# Fitting a nanobody to a FeoA domain-containing protein

This site poses a mixed chemical problem: acidic and basic side chains lie beside hydrophobic patches and exposed backbone, so a binder must cover the greasy surface without stranding polar groups. The target is a FeoA domain-containing protein from Thermodesulforhabdus norvegica, and the binder is a nanobody. All structures and binding effects described here are computed predictions, not measurements.

Target sequence: MLMKDDNPKCGLFYESRGGSTSGREEVIPLSETKPGDQVRLVRLDGGRLMCARLAHMGLYPGVQVTVVSGGRGAPVIVRKGHSTISIGRGMSRKILVQKLNPS

Starting nanobody: QVQLQESGGGLVQAGGSLRLSCKASGITISINTMTWYRQAPGKERELVALITTRGREYTVDSVKGRFTISRDNVQNTVYLEMNNLKPEDTAVYYCNALNARTLAEYWGQGTQVTVSS

Numbering runs sequentially along each chain, not by an antibody scheme. CDR1 to CDR3 are the binding loops. Each variant is made from and compared with the incumbent, the best design so far.

## 1. Position 52

Q: In CDR2, Thr52 hydrogen-bonds to and rests against target Glu26. Does threonine 52 to serine make a better or a worse binder?

A: A better one, by prediction, and the mutation is kept. Serine preserves both contacts, while binder Arg56 gains contact with target Ile28, and binder Ala100 with target Glu26. Shedding a methyl group may let the loop settle closer.

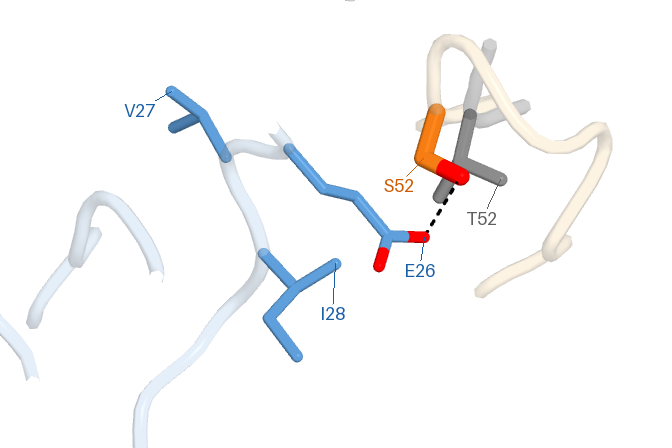
Threonine 52 (gray) to serine (orange), with target Glu26, Val27 and Ile28 (blue). These views use one predicted model apiece and draw its polar contacts as dashes; some don't hold up in repeat predictions, and the text doesn't count them.

## 2. Position 53

Q: Thr53 in CDR2 hydrogen-bonds to the backbone of target Glu25. True or false: threonine 53 to asparagine would impair recognition?

A: False; predicted recognition improves, and this variant becomes the incumbent. Asparagine keeps the bond and also leans on target Glu26. That may outweigh binder Arg54 losing its bond to the target Arg24 backbone and binder Ala100 losing its packing.

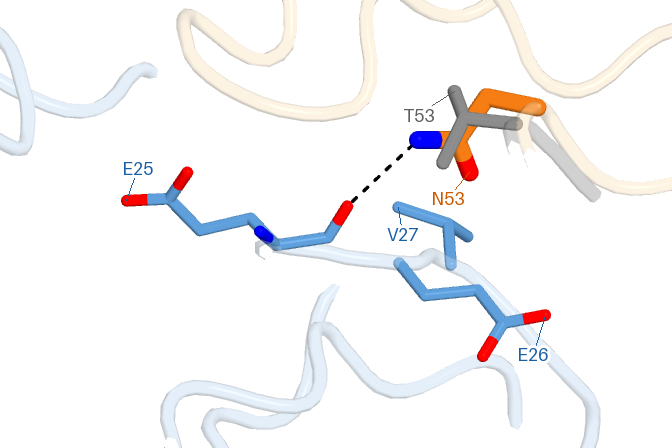
Threonine 53 to asparagine, with target Glu25, Glu26 and Val27.

## 3. Positions 103 and 105

Q: In CDR3, Leu103 touches target Tyr14, Ser16, Val42 and Gln98, and Glu105 forms a salt bridge with target Arg43. Do leucine 103 to arginine and glutamate 105 to aspartate improve or spoil binding?

A: They spoil predicted binding. The bridge survives, but Arg103 retains only target Tyr14, the pose shifts, and hydrogen bonds to target Val27 and Gln98 disappear. A charge may suit this partly hydrophobic patch poorly, though neither mutation is isolated.

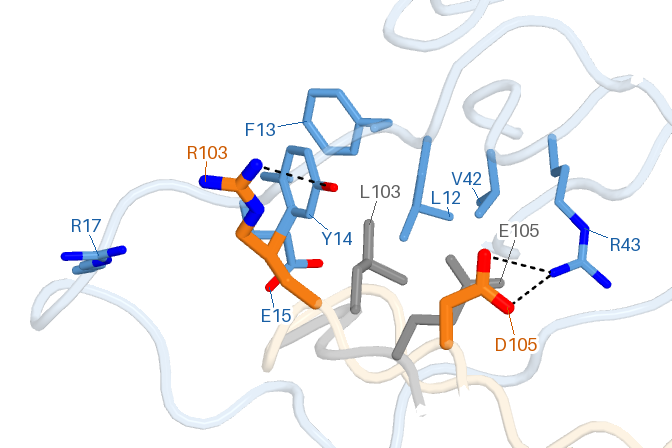
Leucine 103 to arginine and glutamate 105 to aspartate, with target Tyr14, Val42 and Arg43.

## 4. Position 33

Q: Thr33 in CDR1 touches target Val27 and hydrogen-bonds to its backbone. Is the binder better or worse with threonine 33 to serine?

A: Neither; predicted binding is comparable, and the incumbent stays. Serine keeps both contacts, presumably helped by the shared hydroxyl, although binder Leu50 leaves target Pro29.

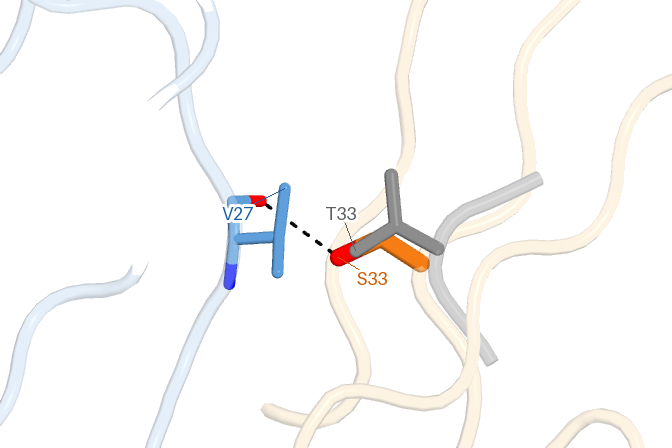
Threonine 33 to serine, with target Val27.

## 5. Positions 103 and 105

Q: Leu103 occupies the patch around target Val42, and Glu105 pairs with target Arg43. Leucine 103 to methionine with glutamate 105 to aspartate would impair recognition. True?

A: True, as modelled. Methionine loses target Ser16, aspartate keeps the bridge, and the backbone of binder Arg101 releases target Gln98. The shorter acid, shared with variant 3, may pull CDR3 out of place, but methionine could also contribute.

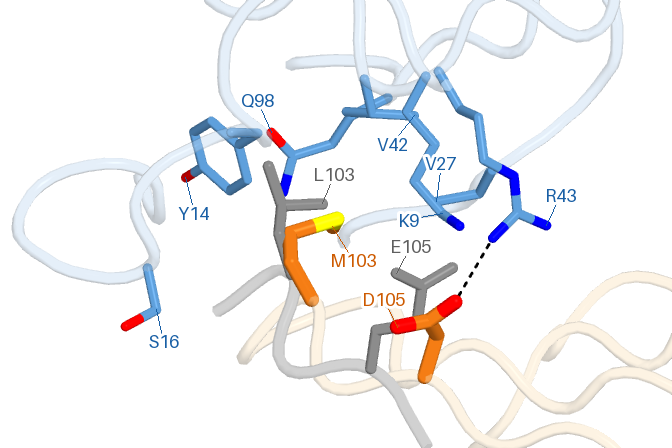
Leucine 103 to methionine and glutamate 105 to aspartate, with target Tyr14, Val42, Arg43 and Gln98.

## 6. Positions 100 and 101

Q: The backbones of CDR3 residues Ala100 and Arg101 hydrogen-bond to target Gln98. Do alanine 100 to tyrosine and arginine 101 to lysine help or harm binding?

A: They are predicted to harm it. Both bonds persist and tyrosine adds contact with target Glu25, so the contacts do not explain the decline.

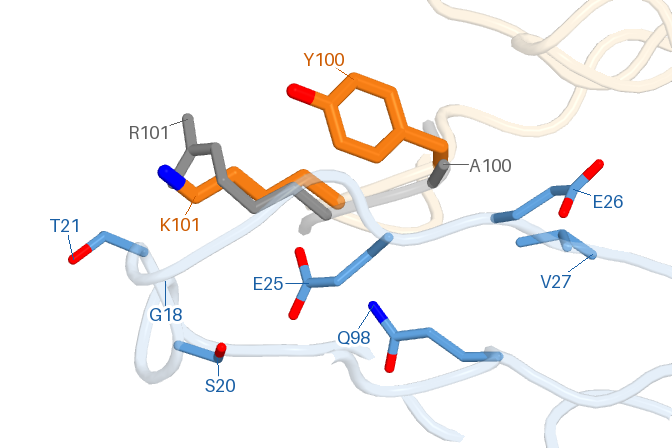
Alanine 100 to tyrosine and arginine 101 to lysine, with target Thr21, Glu25 and Gln98.

## 7. Positions 56 and 58

Q: In CDR2, Arg56 forms a salt bridge with target Glu26, touches target Ile28 and lies near the like-charged target Lys99. Tyr58 rests on target Pro29 and Glu32. Do arginine 56 to glutamate and tyrosine 58 to arginine give a better or a worse binder?

A: A far worse one, by prediction, with no reliable bound arrangement to inspect. Placing an acid beside target Glu26 and removing aromatic packing are both plausible causes.

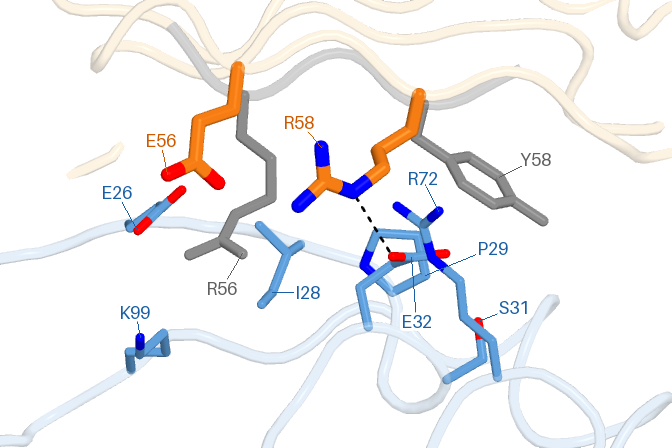
Arginine 56 to glutamate and tyrosine 58 to arginine, with target Glu26, Pro29 and Glu32.

## 8. Position 100

Q: Ala100 holds target Gln98 through its backbone. Is it true that alanine 100 to tyrosine alone would impair recognition?

A: True, and the predicted loss is large. The bond remains, tyrosine meets target Glu25, and binder Arg45 and Asn53 gain polar contacts with target Asp5 and Val27, respectively. These gains do not explain the result; the ring may be too bulky here.

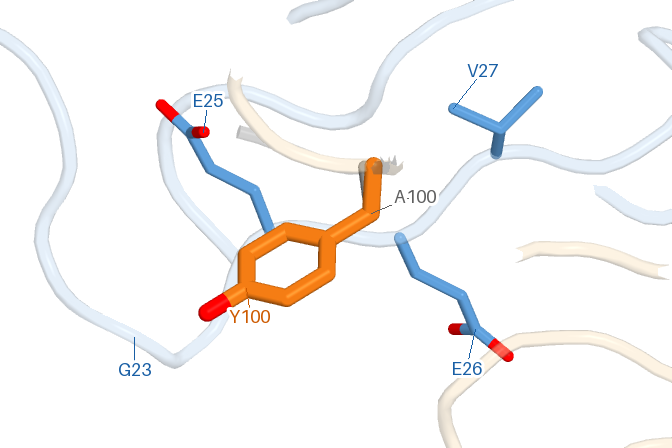
Alanine 100 to tyrosine, with target Glu25, Glu26 and Val27.

## 9. Position 104

Q: Ala104 in CDR3 has no lasting contact with the target. Does alanine 104 to valine improve or spoil binding?

A: It seems to do neither in the prediction, so alanine stays. Valine reaches target Tyr14, while binder Leu103 trades that residue for target Phe13, suggesting that packing is mostly redistributed.

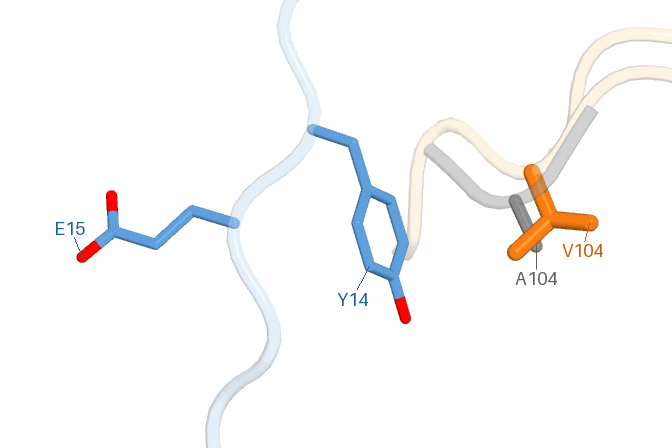
Alanine 104 to valine, with target Tyr14 and Glu15.

## 10. Position 33

Q: Thr33 offers target Val27 both packing and a hydrogen bond. Does threonine 33 to leucine leave the binder better or worse?

A: Worse, as computed. Leucine still touches target Val27 but loses the bond, and binder Leu98 loses contact with that valine. Given that serine is tolerated, a small hydroxyl-bearing side chain probably matters.

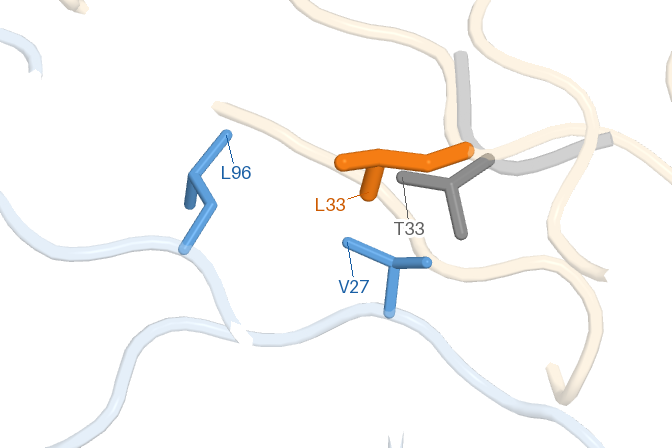
Threonine 33 to leucine, with target Val27 and Leu96.

## 11. Position 53

Q: Asn53 bonds to the target Glu25 backbone and touches target Glu26. Asparagine 53 to arginine would impair recognition. True?

A: True; predicted recognition falls sharply. Arginine keeps the bond and adds one to the target Gly23 backbone, but packs there instead of against target Glu26. Binder Tyr37 loses its bond to target Arg43. Despite new salt bridges elsewhere, the long side chain may disturb the fit.

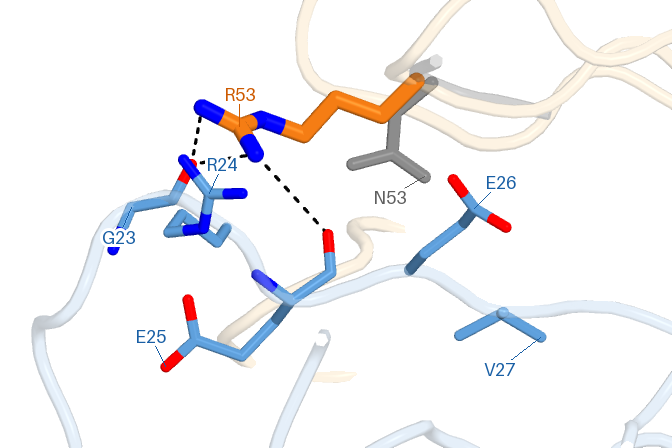
Asparagine 53 to arginine, with target Gly23, Glu25 and Glu26.

## 12. Position 100

Q: Ala100 contributes just its backbone bond to target Gln98. Does alanine 100 to threonine tend to improve or spoil binding?

A: It tends to spoil modelled binding. Threonine bonds to the target Glu25 backbone and touches target Glu25 through Val27, but binder Arg101 releases target Gln98 and binder Thr33 stops packing against target Val27. The extra bulk seems to cost its neighbours their contacts.

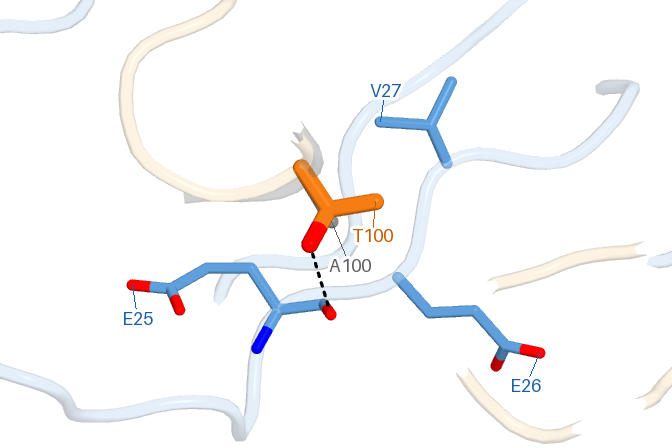
Alanine 100 to threonine, with target Glu25, Glu26 and Val27.

## 13. Positions 33 and 98

Q: Thr33 bonds to target Val27, which Leu98 in CDR3 also touches. Do threonine 33 to proline and leucine 98 to isoleucine make a better or a worse binder?

A: A much worse one, the prediction says. Proline touches target Val27 but cannot donate a hydrogen bond, and isoleucine only grazes target Val42 and Leu96. The missing bond is a plausible cause, as in variant 10, though the mutations are not separated.

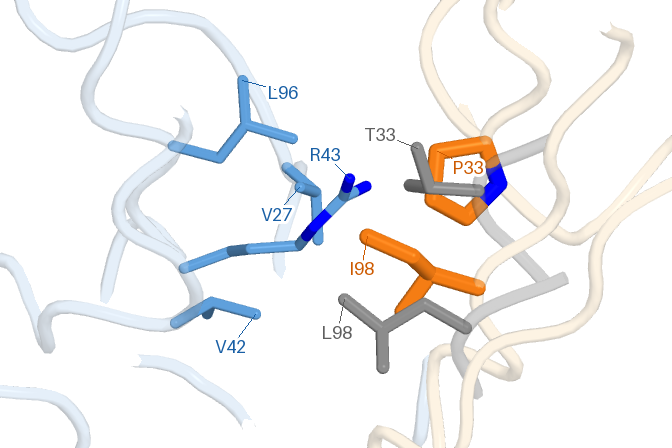
Threonine 33 to proline and leucine 98 to isoleucine, with target Val27, Val42 and Leu96.

## 14. Positions 58 and 98

Q: Tyr58 lies against target Pro29 and Glu32, and Leu98 against target Val27. Tyrosine 58 to phenylalanine with leucine 98 to isoleucine would impair recognition. True?

A: Not true; predicted recognition improves, and both mutations enter the incumbent. Phenylalanine keeps the ring's contacts and adds target Arg93, isoleucine switches to target Phe13, and binder Ala100 regains target Glu26. Better packing may be responsible, but neither mutation earns the credit alone.

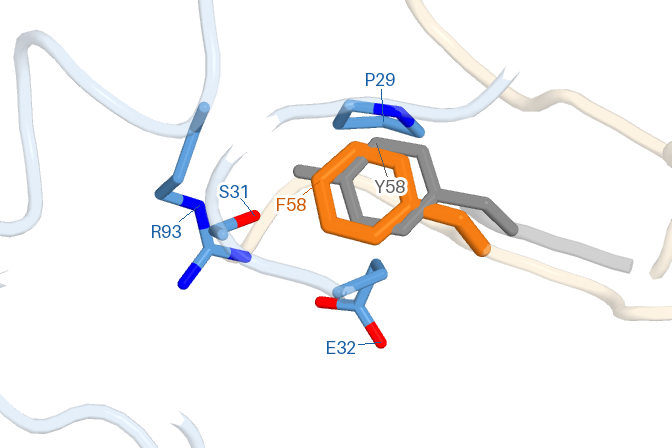
Tyrosine 58 to phenylalanine, with target Pro29, Glu32 and Arg93.

## 15. Positions 57 and 104

Q: Neither Glu57 in CDR2 nor Ala104 consistently meets the target. Do glutamate 57 to arginine and alanine 104 to valine help or hurt binding?

A: Apparently neither, as modelled, and the incumbent stands. The new side chains also make no lasting contact, which probably explains why even a charge reversal is tolerated.

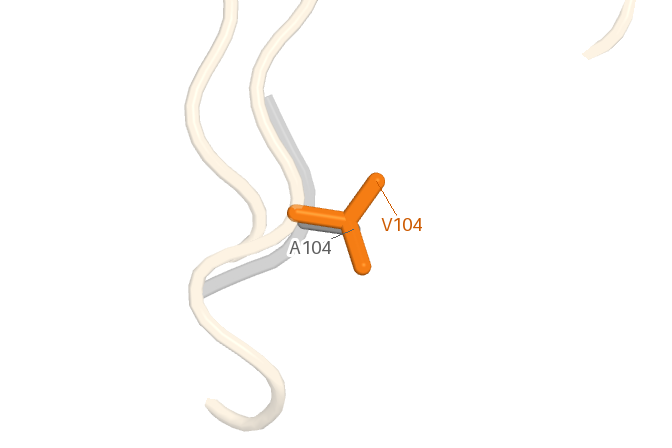
Alanine 104 to valine, with no target residue near enough to show.

## 16. Positions 52 and 103

Q: Ser52 bonds to target Glu26, and Leu103 now touches target Phe13, Tyr14, Ser16, Val42 and Gln98. Is the binder better or worse with serine 52 to tyrosine and leucine 103 to tyrosine?

A: It is predicted to be far worse. No trustworthy placement emerges, so the new contacts are unknown. Either ring could overcrowd its site.

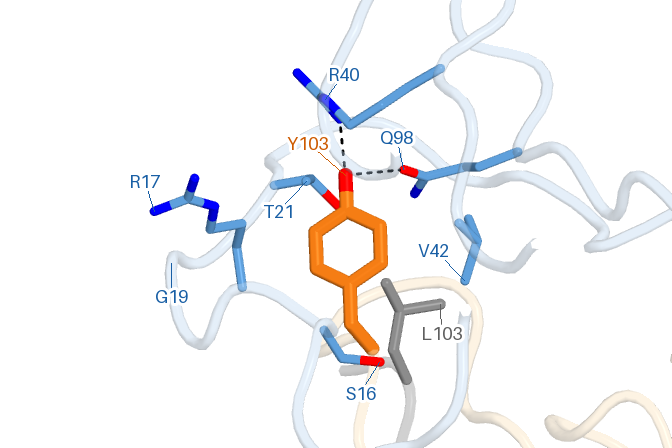
Leucine 103 to tyrosine, with target Ser16, Val42 and Gln98.

## 17. Position 103

Q: Leu103 sits in that same patch, including target Phe13 and Tyr14. True or false: leucine 103 to isoleucine would impair recognition?

A: False; predicted recognition holds steady, and leucine is retained. Isoleucine touches target Leu12, Val42 and Gln98, while binder Ile98 gains target Val27. A similarly sized hydrophobic residue apparently finds equivalent packing.

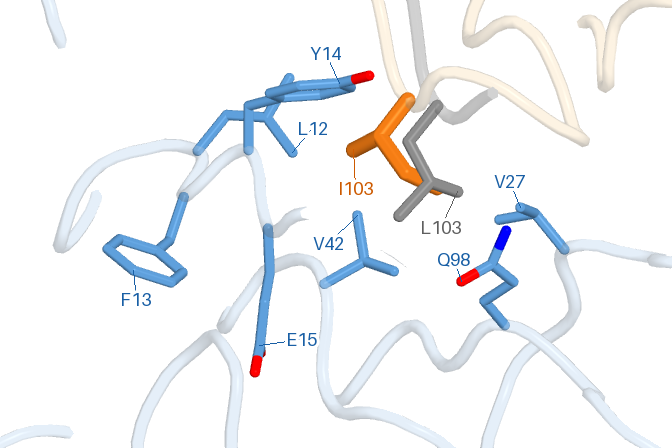
Leucine 103 to isoleucine, with target Leu12, Val42 and Gln98.

## 18. Position 100

Q: Ala100 touches target Glu26 and bonds through its backbone to target Gln98. Does alanine 100 to leucine improve or spoil binding?

A: It badly spoils predicted binding. Leucine keeps the bond and moves onto target Val27, but binder Asn53 loses target Glu25 and Glu26, and binder Arg101 loses target Gln98. Crowding again seems likely.

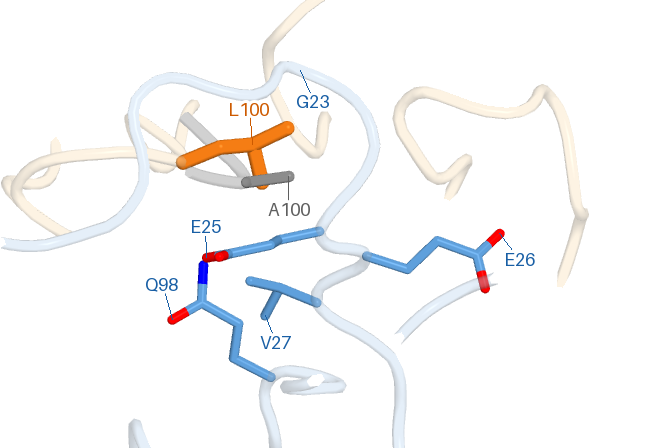
Alanine 100 to leucine, with target Glu25, Glu26, Val27 and Gln98.

## What the target wants

The best design is variant 14, predicted to bind far better than the start. It carries threonine 52 to serine, threonine 53 to asparagine, tyrosine 58 to phenylalanine and leucine 98 to isoleucine.

Final nanobody: QVQLQESGGGLVQAGGSLRLSCKASGITISINTMTWYRQAPGKERELVALISNRGREFTVDSVKGRFTISRDNVQNTVYLEMNNLKPEDTAVYYCNAINARTLAEYWGQGTQVTVSS

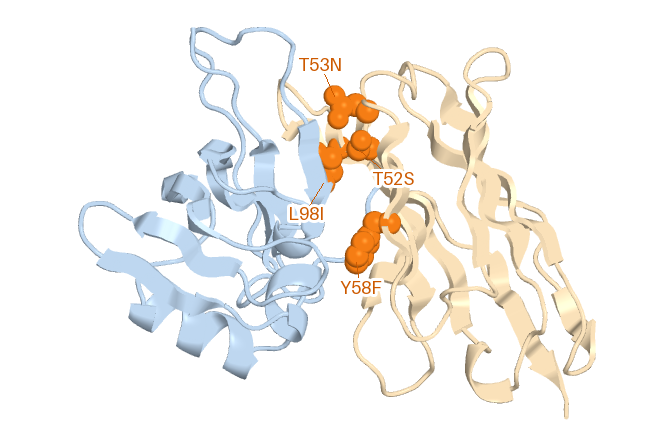
The final complex, with the target pale blue, the binder pale orange and the mutated side chains as orange spheres.

Along target Glu25 to Val27, the predictions favor compact hydrogen-bonding residues on the binder: threonine or serine at 33, serine at 52 and asparagine at 53. They favor alanine at 100, where the CDR3 backbone meets target Gln98, leucine or isoleucine at 103, and Phe58 together with Ile98. The best design also retains salt bridges from Arg56 to target Glu26, Asp61 to target Arg89 and Arg93, and Glu105 to target Arg43, though none is tested alone. Binder positions 57 and 104 tolerate the mutations tried.

The predictions disfavor enlarging Ala100, removing the hydroxyl at 33 and placing arginine at 53. Paired mutations also caution against Glu56 with Arg58, tyrosines at 52 and 103, and Asp105 with arginine or methionine at 103. At this site, a larger side chain can add contacts and still weaken predicted binding.